Changes to an antibody Fv against kinesin light chain

A lone glutamate stood out at this site, the only acidic residue on a helical surface rich in arginines and hydrophobic side chains. The target was kinesin light chain from Amphimedon queenslandica, and the binder was an antibody Fv. All structures and binding effects here were computed, not measured.

Target sequence: MYERLLGVDHCSSISAYYCCGAERNVVALRLLYRVRYLIMLTHGEDHPEMSNVDFYIGLLLSNAGHYEESQAYLESALRLQNKFHGSQSITVATIHHLLANSLTHIGAFAEAKQNKRKAYNIYRTKFGPDHARTVQSYKKREVYH

Starting design: VH: QVQLQESGPGLVKPSETLSLTCTVSGFSISDHIWHWVRQAPGKGLEWLGVIIQKEFTYYNTPFTSRLTISVDTSKNQFSLKLSSVTAADTAVYYCARAEAMSIDHWGQGTLVTVSS VL: EIVLTQSPDFQSVTPKEKVTITCRASQSVGAFLHWYQQKPDQSPKLLIKHADTLESGIPSRFSGSGSGTDFTLTINSLEAEDAATYYCQQVFDLPWTFGQGTKLEIK

Here is the predicted structure of the unmutated complex.
């Protein structure tokens, strides 16, 4: 159902690890889940590098079409980024952009719009209104492929 | 303070197994992410593989049949074995630690020459 | 596997000049690109992680930018100690790969 809302075809009914022939993403996710577990054991969940790990997991899940799981990791990454690295960075803008993409595919359009606006405002401040990243943050689709 | 030291033979004969050990001080080897990287003389860096604890390993494609990375927790060491070596395997070998996805600590490197 | 191509391979540079090194990826790596410095006969040293984040202890004359396929490392006022080979590394897709390197020499 949701894979057709924005003209993007995804195998949403299949396990996250086996959808869309993403064998390299599955291996990368296995690595990242191990890294995450190790950081959790050694430092706990509130660690600066966890923001990067959760961002990577969220990105790979989004690329594989697993938007609800992606949302969960991207929200964790955003919380940690705000806590340890500041709220106006390019990384924060990128997380908002990816969240908007996931939320759109899930059908949460109001929330998606809020996230697109936040990404746009950061990109505009950092790059100006005509920069490709700023313009692209206004589109419905993620273009980080 | 984390320190990494490579050790092993500097000369290995063709077709034999190159064997190196990285001794880690300052941290428990079970708590971090460990890599091997090599650099042929006058050439760039080549990522060989990663080990996390004893259980997760991933090797760069050309090495999947020849490379083994392992951990000895009692000695706080991790090791590299590369079988069936040729002159193309002559390089400086680095052991390294990653904090998550970036390699932030490197050993001094050890030159291994593959020659008759 | 993702190929990283650096430009230039070699550059002879004058102190206090601005130097720019580029890294182009064969496919998008998002922001998952790191920069390393390797001085002659030394181990590599992490300079910049995630395209634009300066590693602790690295001088502020170094900066990084880019995302997707095109990345730059900039040295805003070159110092003699910056003579080294610089490598980009992607950590977006396994296997992780390095660029071929860019060597800077002081005139």
């Amino acid at each position: 159902m949701y894979e057709r809302l924005l003209g993007v075809d995804h195998c949403s009914s299949i396990s996250a690890y086996y959808c869309c022939g993403a064998e390299r993403n599955v291996v990368a996710l296995r690595l990242l889940y191990r890294v995450r577990y190790l950081i959790m054991l050694t430092h706990g969940e509130d660690h600066p590098e966890m923001s990067n790990v959760d961002f990577y997991i969220g990105l790979l899940l989004s690329n594989a079409g697993h938007y609800e799981e992606s949302q969960a990791y991207l929200e964790s990454a955003l919380r940690l980024q705000n806590k340890f690295h500041g709220s106006q960075s390019i990384t924060v803008a990128t997380i908002h952009h990816l969240l908007a993409n996931s939320l759109t595919h899930i059908g949460a359009f109001a929330e998606a719009k809020q996230n697109k606006r936040k990404a746009y405002n950061i990109y505009r401040t950092k790059f100006g209104p005509d920069h490709a990243r700023t313009v692209q943050s206004y589109k419905k689709r993620e273009v980080y492929h | 303070q984390v320190q990494l030291q490579e050790s092993g033979p500097g000369l290995v004969k063709p077709s034999e197994t190159l064997s190196l050990t990285c001794t880690v001080s300052g941290f428990s080897i079970s708590d971090h992410i460990w890599h091997w990287v090599r650099q042929a003389p006058g050439k760039g860096l080549e990522w060989l593989g990663v080990i996390i604890q004893k259980e997760f390993t991933y090797y760069n494609t050309p090495f999947t049949s020849r490379l083994t990375i392992s951990v000895d927790t009692s000695k706080n060491q991790f090791s590299l074995k590369l079988s069936s070596v040729t002159a193309a395997d002559t390089a400086v070998y680095y052991c390294a630690r990653a904090e998550a996805m970036s390699i932030d600590h490197w050993g001094q490197g050890t030159l291994v020459t593959v020659s008759s | 596997e993702i190929v990283l191509t650096q430009s230039p391979d070699f550059q002879s540079v004058t102190p206090k000049e601005k130097v720019t090194i580029t890294c182009r990826a064969s496919q998008s790596v998002g922001a998952f690109l790191h920069w390393y410095q390797q001085k002659p006969d030394q181990s590599p040293k992490l300079l910049i992680k995630h395209a634009d984040t300066l590693e602790s202890g690295i001088p502020s004359r170094f900066s990084g930018s880019g995302s997707g396929t095109d990345f730059t490392l900039t040295i805003n006022s070159l110092e003699a100690e910056d003579a080294a080979t610089y490598y980009c590394q992607q950590v977006f897709d396994l296997p992780w790969t390095f660029g071929q390197g860019t060597k800077l020499e002081i005139k």

Numbering runs sequentially along each chain and follows no antibody scheme. Binder residues are marked VH or VL, and unmarked residues belong to the target.

The first step was VH Met101→Leu in CDR-H3, where the methionine lay against the target's Leu32 and Tyr56. In simulations of the complex, the variant was predicted to bind far more favorably than the start, and it became the incumbent, the design on which further changes were made. The leucine kept Leu32 and gave up Tyr56, while VH Glu55 replaced VH Phe56 against Arg34 and VH Gln53 eased off Leu38. A less flexible hydrophobic side chain may have been cheaper to fix in place, though the contacts did not explain so large a gain.

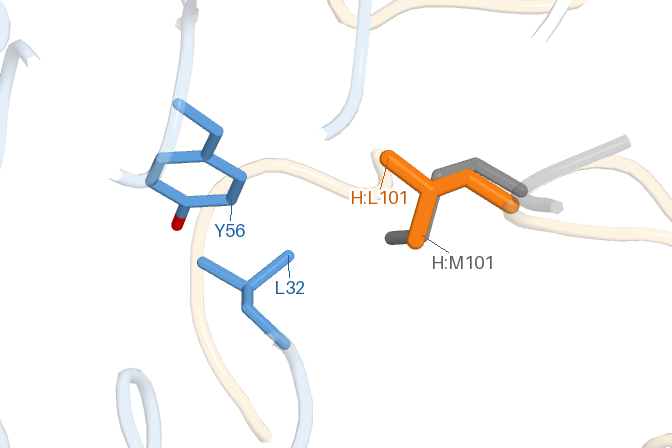
VH Met101→Leu with target Leu32 and Tyr56, showing the old side chain in gray, the new one in orange and the target residues in blue. These views use one predicted model apiece and draw its polar contacts as dashes; a bond that most other predictions lack is treated as absent in the text.

Next came VL Phe92→Asp in CDR-L3. The phenylalanine rested on Tyr18 and Tyr56, with a backbone hydrogen bond to the latter. Grafting this change onto the incumbent greatly loosened its predicted grip, and it was dropped. The variant could not be placed reliably on the target, probably because a small, charged side chain was a poor substitute for a ring among aromatic neighbors.

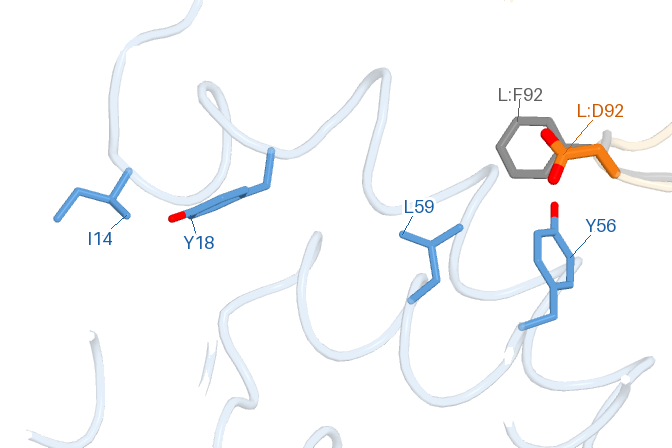
VL Phe92→Asp with target Ile14, Tyr18, Tyr56 and Leu59.

VH His32→Phe/Gln53→Asn altered two marginal contacts: the CDR-H1 histidine grazed Leu38, and the CDR-H2 glutamine grazed Arg34 and Leu38. Predicted binding was impaired, so the incumbent stayed. The phenylalanine still only brushed Leu38, and the shorter asparagine found no lasting partner. VL Phe32 and VL Asp93 gained contacts, but VH Glu55 lost its packing and salt bridge with Arg34. That loss may have been the cost, though this step could not assign it to either change.

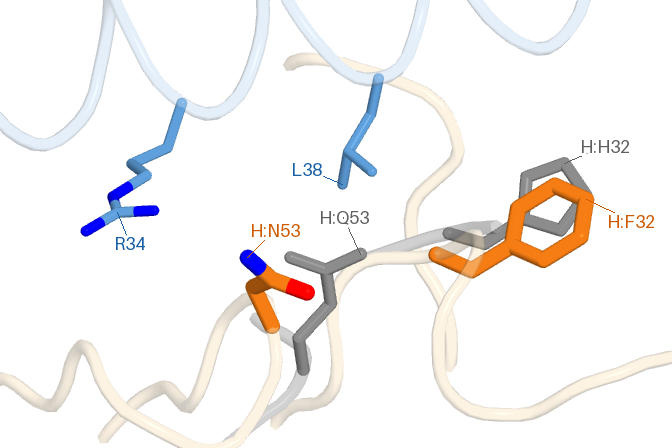
VH His32→Phe/Gln53→Asn with target Arg34 and Leu38.

VH Ile52→Arg replaced a CDR-H2 side chain nestled against Leu31, Arg34 and Leu38. Put simply, the modelled binder stuck much less tightly, and the change was discarded. The Fv adopted a different pose, with the arginine lying against His43 and hydrogen-bonding to its backbone. A long cation presumably could not settle between two leucines and another arginine.

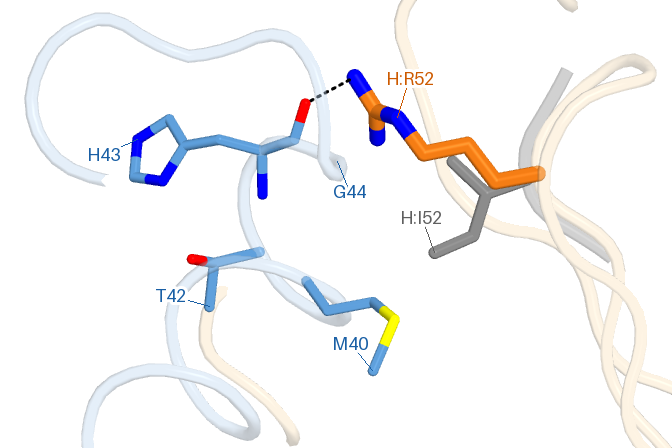
VH Ile52→Arg with target Met40, Thr42, His43 and Gly44, the old binder superimposed on the new pose.

VL His50→Ser/Asp93→Met involved two polar contacts. The CDR-L2 histidine hydrogen-bonded to Glu49 and Asn52 and leaned on the latter, while the CDR-L3 aspartate formed a salt bridge with Arg24. With this pair included, the binder was expected to underperform the incumbent, and neither change was kept. The serine retained only the hydrogen bond to Asn52, and the methionine lay along Arg24 without balancing its charge. New contacts elsewhere, including a hydrogen bond from VH Ser102 to Glu49, apparently did not compensate. Either change could have been responsible.

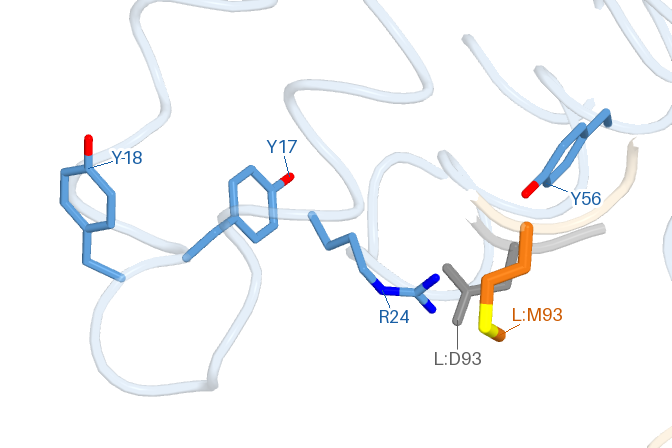
VL Asp93→Met with target Tyr17, Tyr18, Arg24 and Tyr56.

VH Ile52→Asp returned to the isoleucine that touched Leu31, Arg34 and Leu38. On this prediction, binding would be far weaker, so isoleucine remained. No dependable pose emerged. An acid might have seemed a natural partner for Arg34, but both charges had now fared badly here, suggesting that the flanking leucines needed a nonpolar neighbor.

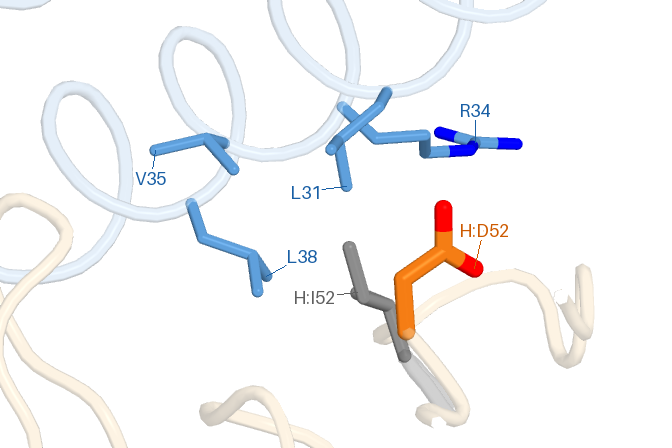
VH Ile52→Asp with target Leu31, Arg34, Val35 and Leu38, the variant superimposed on the earlier pose.

VL Leu94→Trp enlarged a CDR-L3 residue that sat against Leu31. In the simulated complex, the variant was predicted to bind far less favorably than the incumbent, and it was set aside. Its placement was too uncertain for contacts to be read. The indole was plausibly too bulky for a space that accommodated leucine.

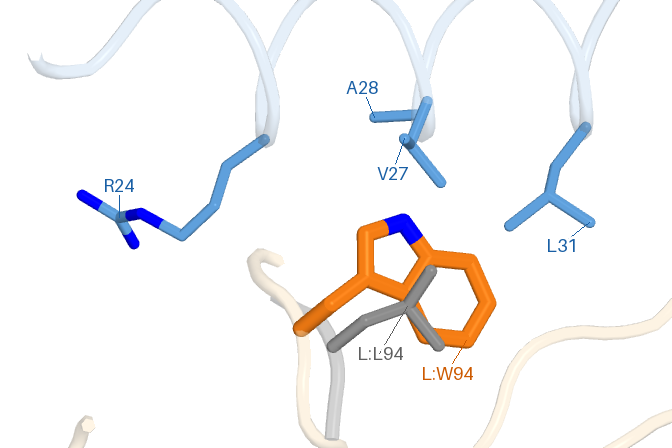
VL Leu94→Trp with target Arg24, Val27, Ala28 and Leu31.

VH Asp31→Gly removed a CDR-H1 side chain that rested on Thr42. Introducing it loosened the incumbent's computed grip, and the aspartate was retained. Glycine only skimmed Leu38 and Thr42, and the CDR-H2 contacts around Arg34 and Leu38 shifted. The penalty could have come from lost packing or from a more flexible loop.

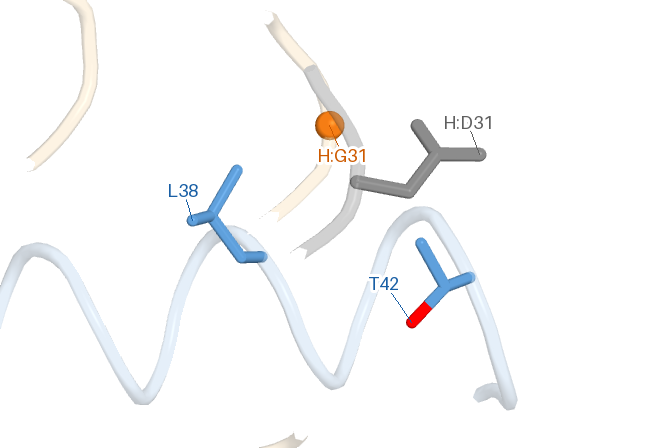
VH Asp31→Gly with target Leu38 and Thr42.

VL Ala31→Asn/Lys49→Arg changed a CDR-L1 alanine that just reached Thr91 and a framework lysine salt-bridged to Glu49. Predicted binding improved, and the pair joined the incumbent. The asparagine hydrogen-bonded to Thr91 and met Phe55, while the arginine preserved the salt bridge. VH Glu99 also came against Glu49, and VH Glu55 lost its packing on Arg34. Adding a polar contact while keeping the charge pair was a plausible source of the gain, but neither change was tested alone.

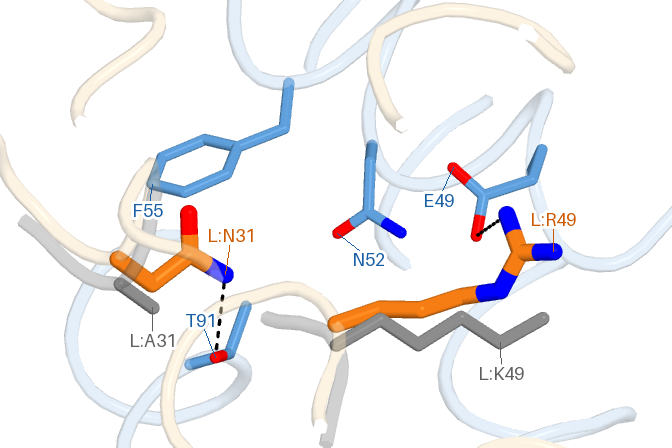
VL Ala31→Asn/Lys49→Arg with target Glu49, Asn52, Phe55 and Thr91.

VH Phe56→Ile exchanged a CDR-H2 ring that spanned Val27, Arg30 and Leu31. In plain terms, the binder was predicted to stick much less tightly, and the ring stayed. The variant gave no trustworthy pose. Hydrophobicity alone seemed insufficient, perhaps because a short, branched side chain could not cover adjacent helical turns as a flat ring did.

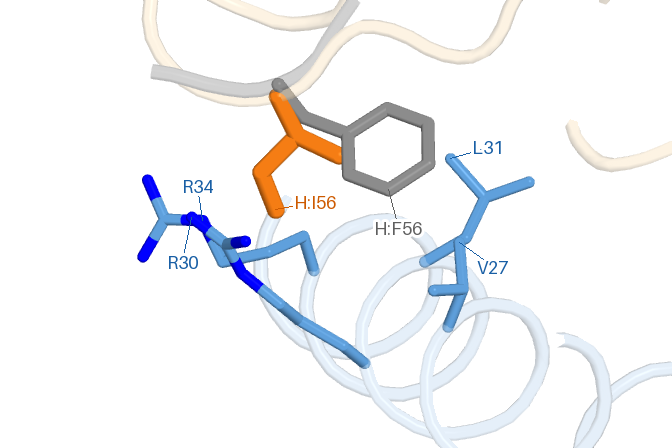
VH Phe56→Ile with target Val27, Arg30, Leu31 and Arg34.

VL Gly30→Tyr put a large side chain at a CDR-L1 position with no persistent target contact. With the tyrosine in place, the design was expected to outbind the incumbent, and it took over. The ring lay against Phe55, Leu59 and Thr94, while VL Asn31 relinquished Phe55 and VH Phe56 regained Arg34. The gain probably came from covering a largely hydrophobic patch beyond glycine's reach.

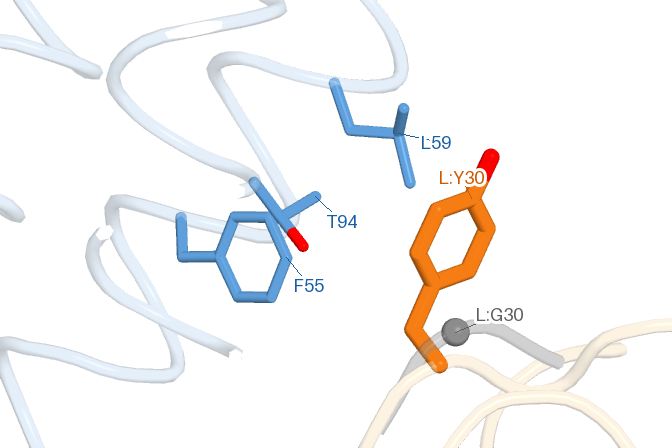
VL Gly30→Tyr with target Phe55, Leu59 and Thr94.

VH His32→Phe was then tried alone, with the histidine still at the fringe of Leu38. By this prediction, binding would be about the same, and the change was not adopted. Phenylalanine made the same glancing contact, and new interactions between VH Glu99 and His43 brought no evident benefit. This pointed toward VH Gln53→Asn as the costly member of the earlier pair, although the background had since changed.

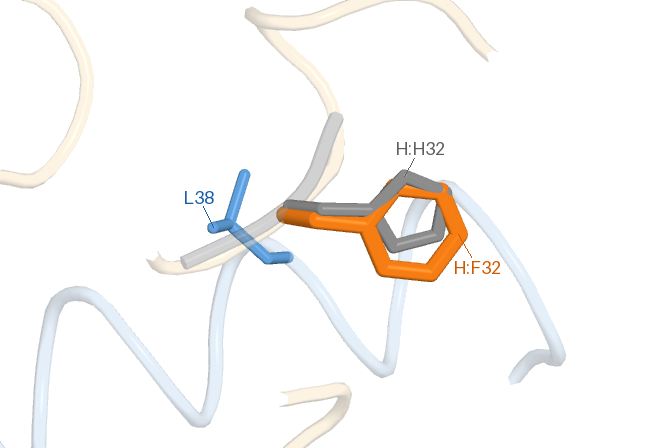
VH His32→Phe with target Leu38.

VH Asp31→Glu/VL Leu94→Pro involved both chains. The aspartate touched Thr42, and the leucine touched Leu31 while making a backbone hydrogen bond with Arg24. In complex with the target, this variant was predicted to bind less favorably than the incumbent, and it was dropped. The glutamate only brushed Leu38 and Thr42, and the proline traded both leucine interactions for contact with Ala28. VH Gln53 engaged Arg34, but VH Phe56 left Val27. Proline's constrained backbone may have reshaped CDR-L3, though the weaker contact with Thr42 could also have mattered.

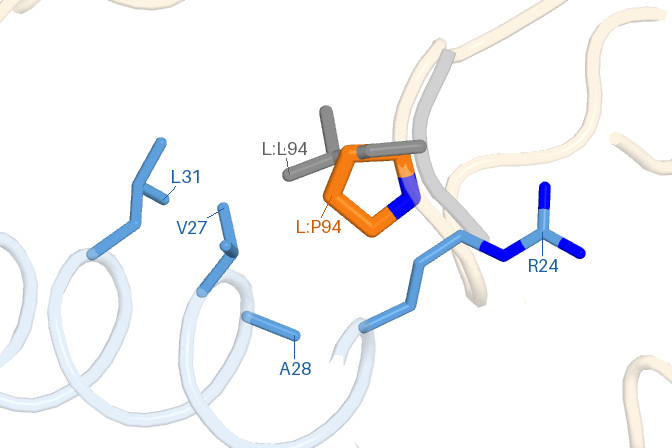
VL Leu94→Pro with target Arg24, Val27, Ala28 and Leu31.

VH Asp31→Leu swapped the acid against Thr42 for a nonpolar side chain of similar shape. Computed binding was essentially unchanged, and the incumbent stood. Leucine kept the Thr42 contact, while VH Ile52 slipped off Arg34. Taken with the glycine and glutamate variants, this suggested that fit against Thr42 mattered more than charge.

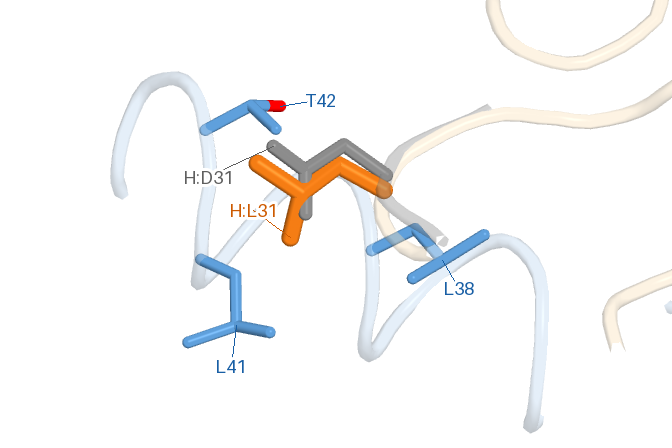
VH Asp31→Leu with target Leu38, Leu41 and Thr42.

VL Arg49→Asp reversed the charge of the framework residue paired with Glu49. Placing it on the incumbent loosened the predicted grip, so arginine stayed. The aspartate sat close to Glu49, and VL His50 moved its hydrogen bond from Glu49 to Asn52. Replacing a salt bridge with repulsion between two acids was the likely cause.

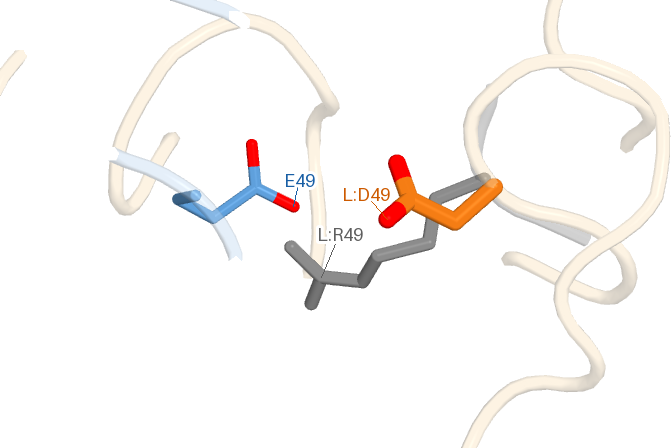
VL Arg49→Asp with target Glu49.

The best design overall carried VH Met101→Leu and VL Gly30→Tyr/Ala31→Asn/Lys49→Arg. It was predicted to bind far better than the start, with a confidently modelled interface.

Final design: VH: QVQLQESGPGLVKPSETLSLTCTVSGFSISDHIWHWVRQAPGKGLEWLGVIIQKEFTYYNTPFTSRLTISVDTSKNQFSLKLSSVTAADTAVYYCARAEALSIDHWGQGTLVTVSS VL: EIVLTQSPDFQSVTPKEKVTITCRASQSVYNFLHWYQQKPDQSPKLLIRHADTLESGIPSRFSGSGSGTDFTLTINSLEAEDAATYYCQQVFDLPWTFGQGTKLEIK

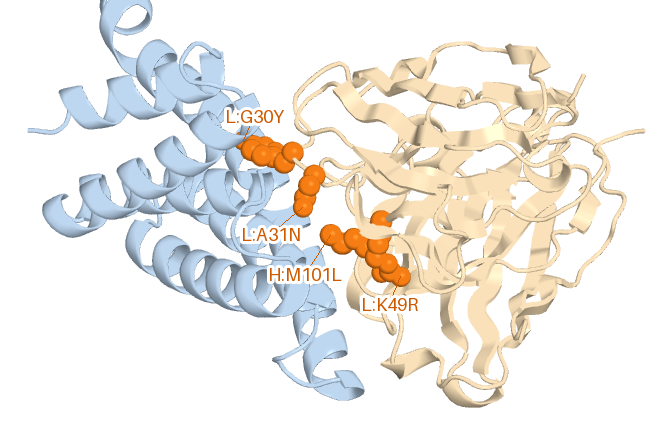
The whole final complex, with the target in pale blue, the binder in pale orange and side chains that differ from the start as orange spheres.

The predictions favored a binder that covered two hydrophobic patches with well-fitted side chains. Along Val27 to Leu38, that meant nonpolar VH Ile52, the ring of VH Phe56, and leucines at VH 101 and VL 94. Around Phe55, Tyr56 and Leu59, it meant aromatics at VL 30 and VL 92, alongside the untested VL Phe32. Among polar contacts, they favored a positive charge at VL 49 facing Glu49. Paired changes gave less direct support to VL Asn31 at Thr91, VL His50 at Glu49 and Asn52, VL Asp93 at Arg24, and VH Gln53 near Arg34. VH 31 accepted aspartate or leucine against Thr42, and VH 32 accepted histidine or phenylalanine. The predictions disfavored charge at VH 52, an acid at VL 49 or VL 92, isoleucine at VH 56, tryptophan's bulk at VL 94, and glycine at VH 31.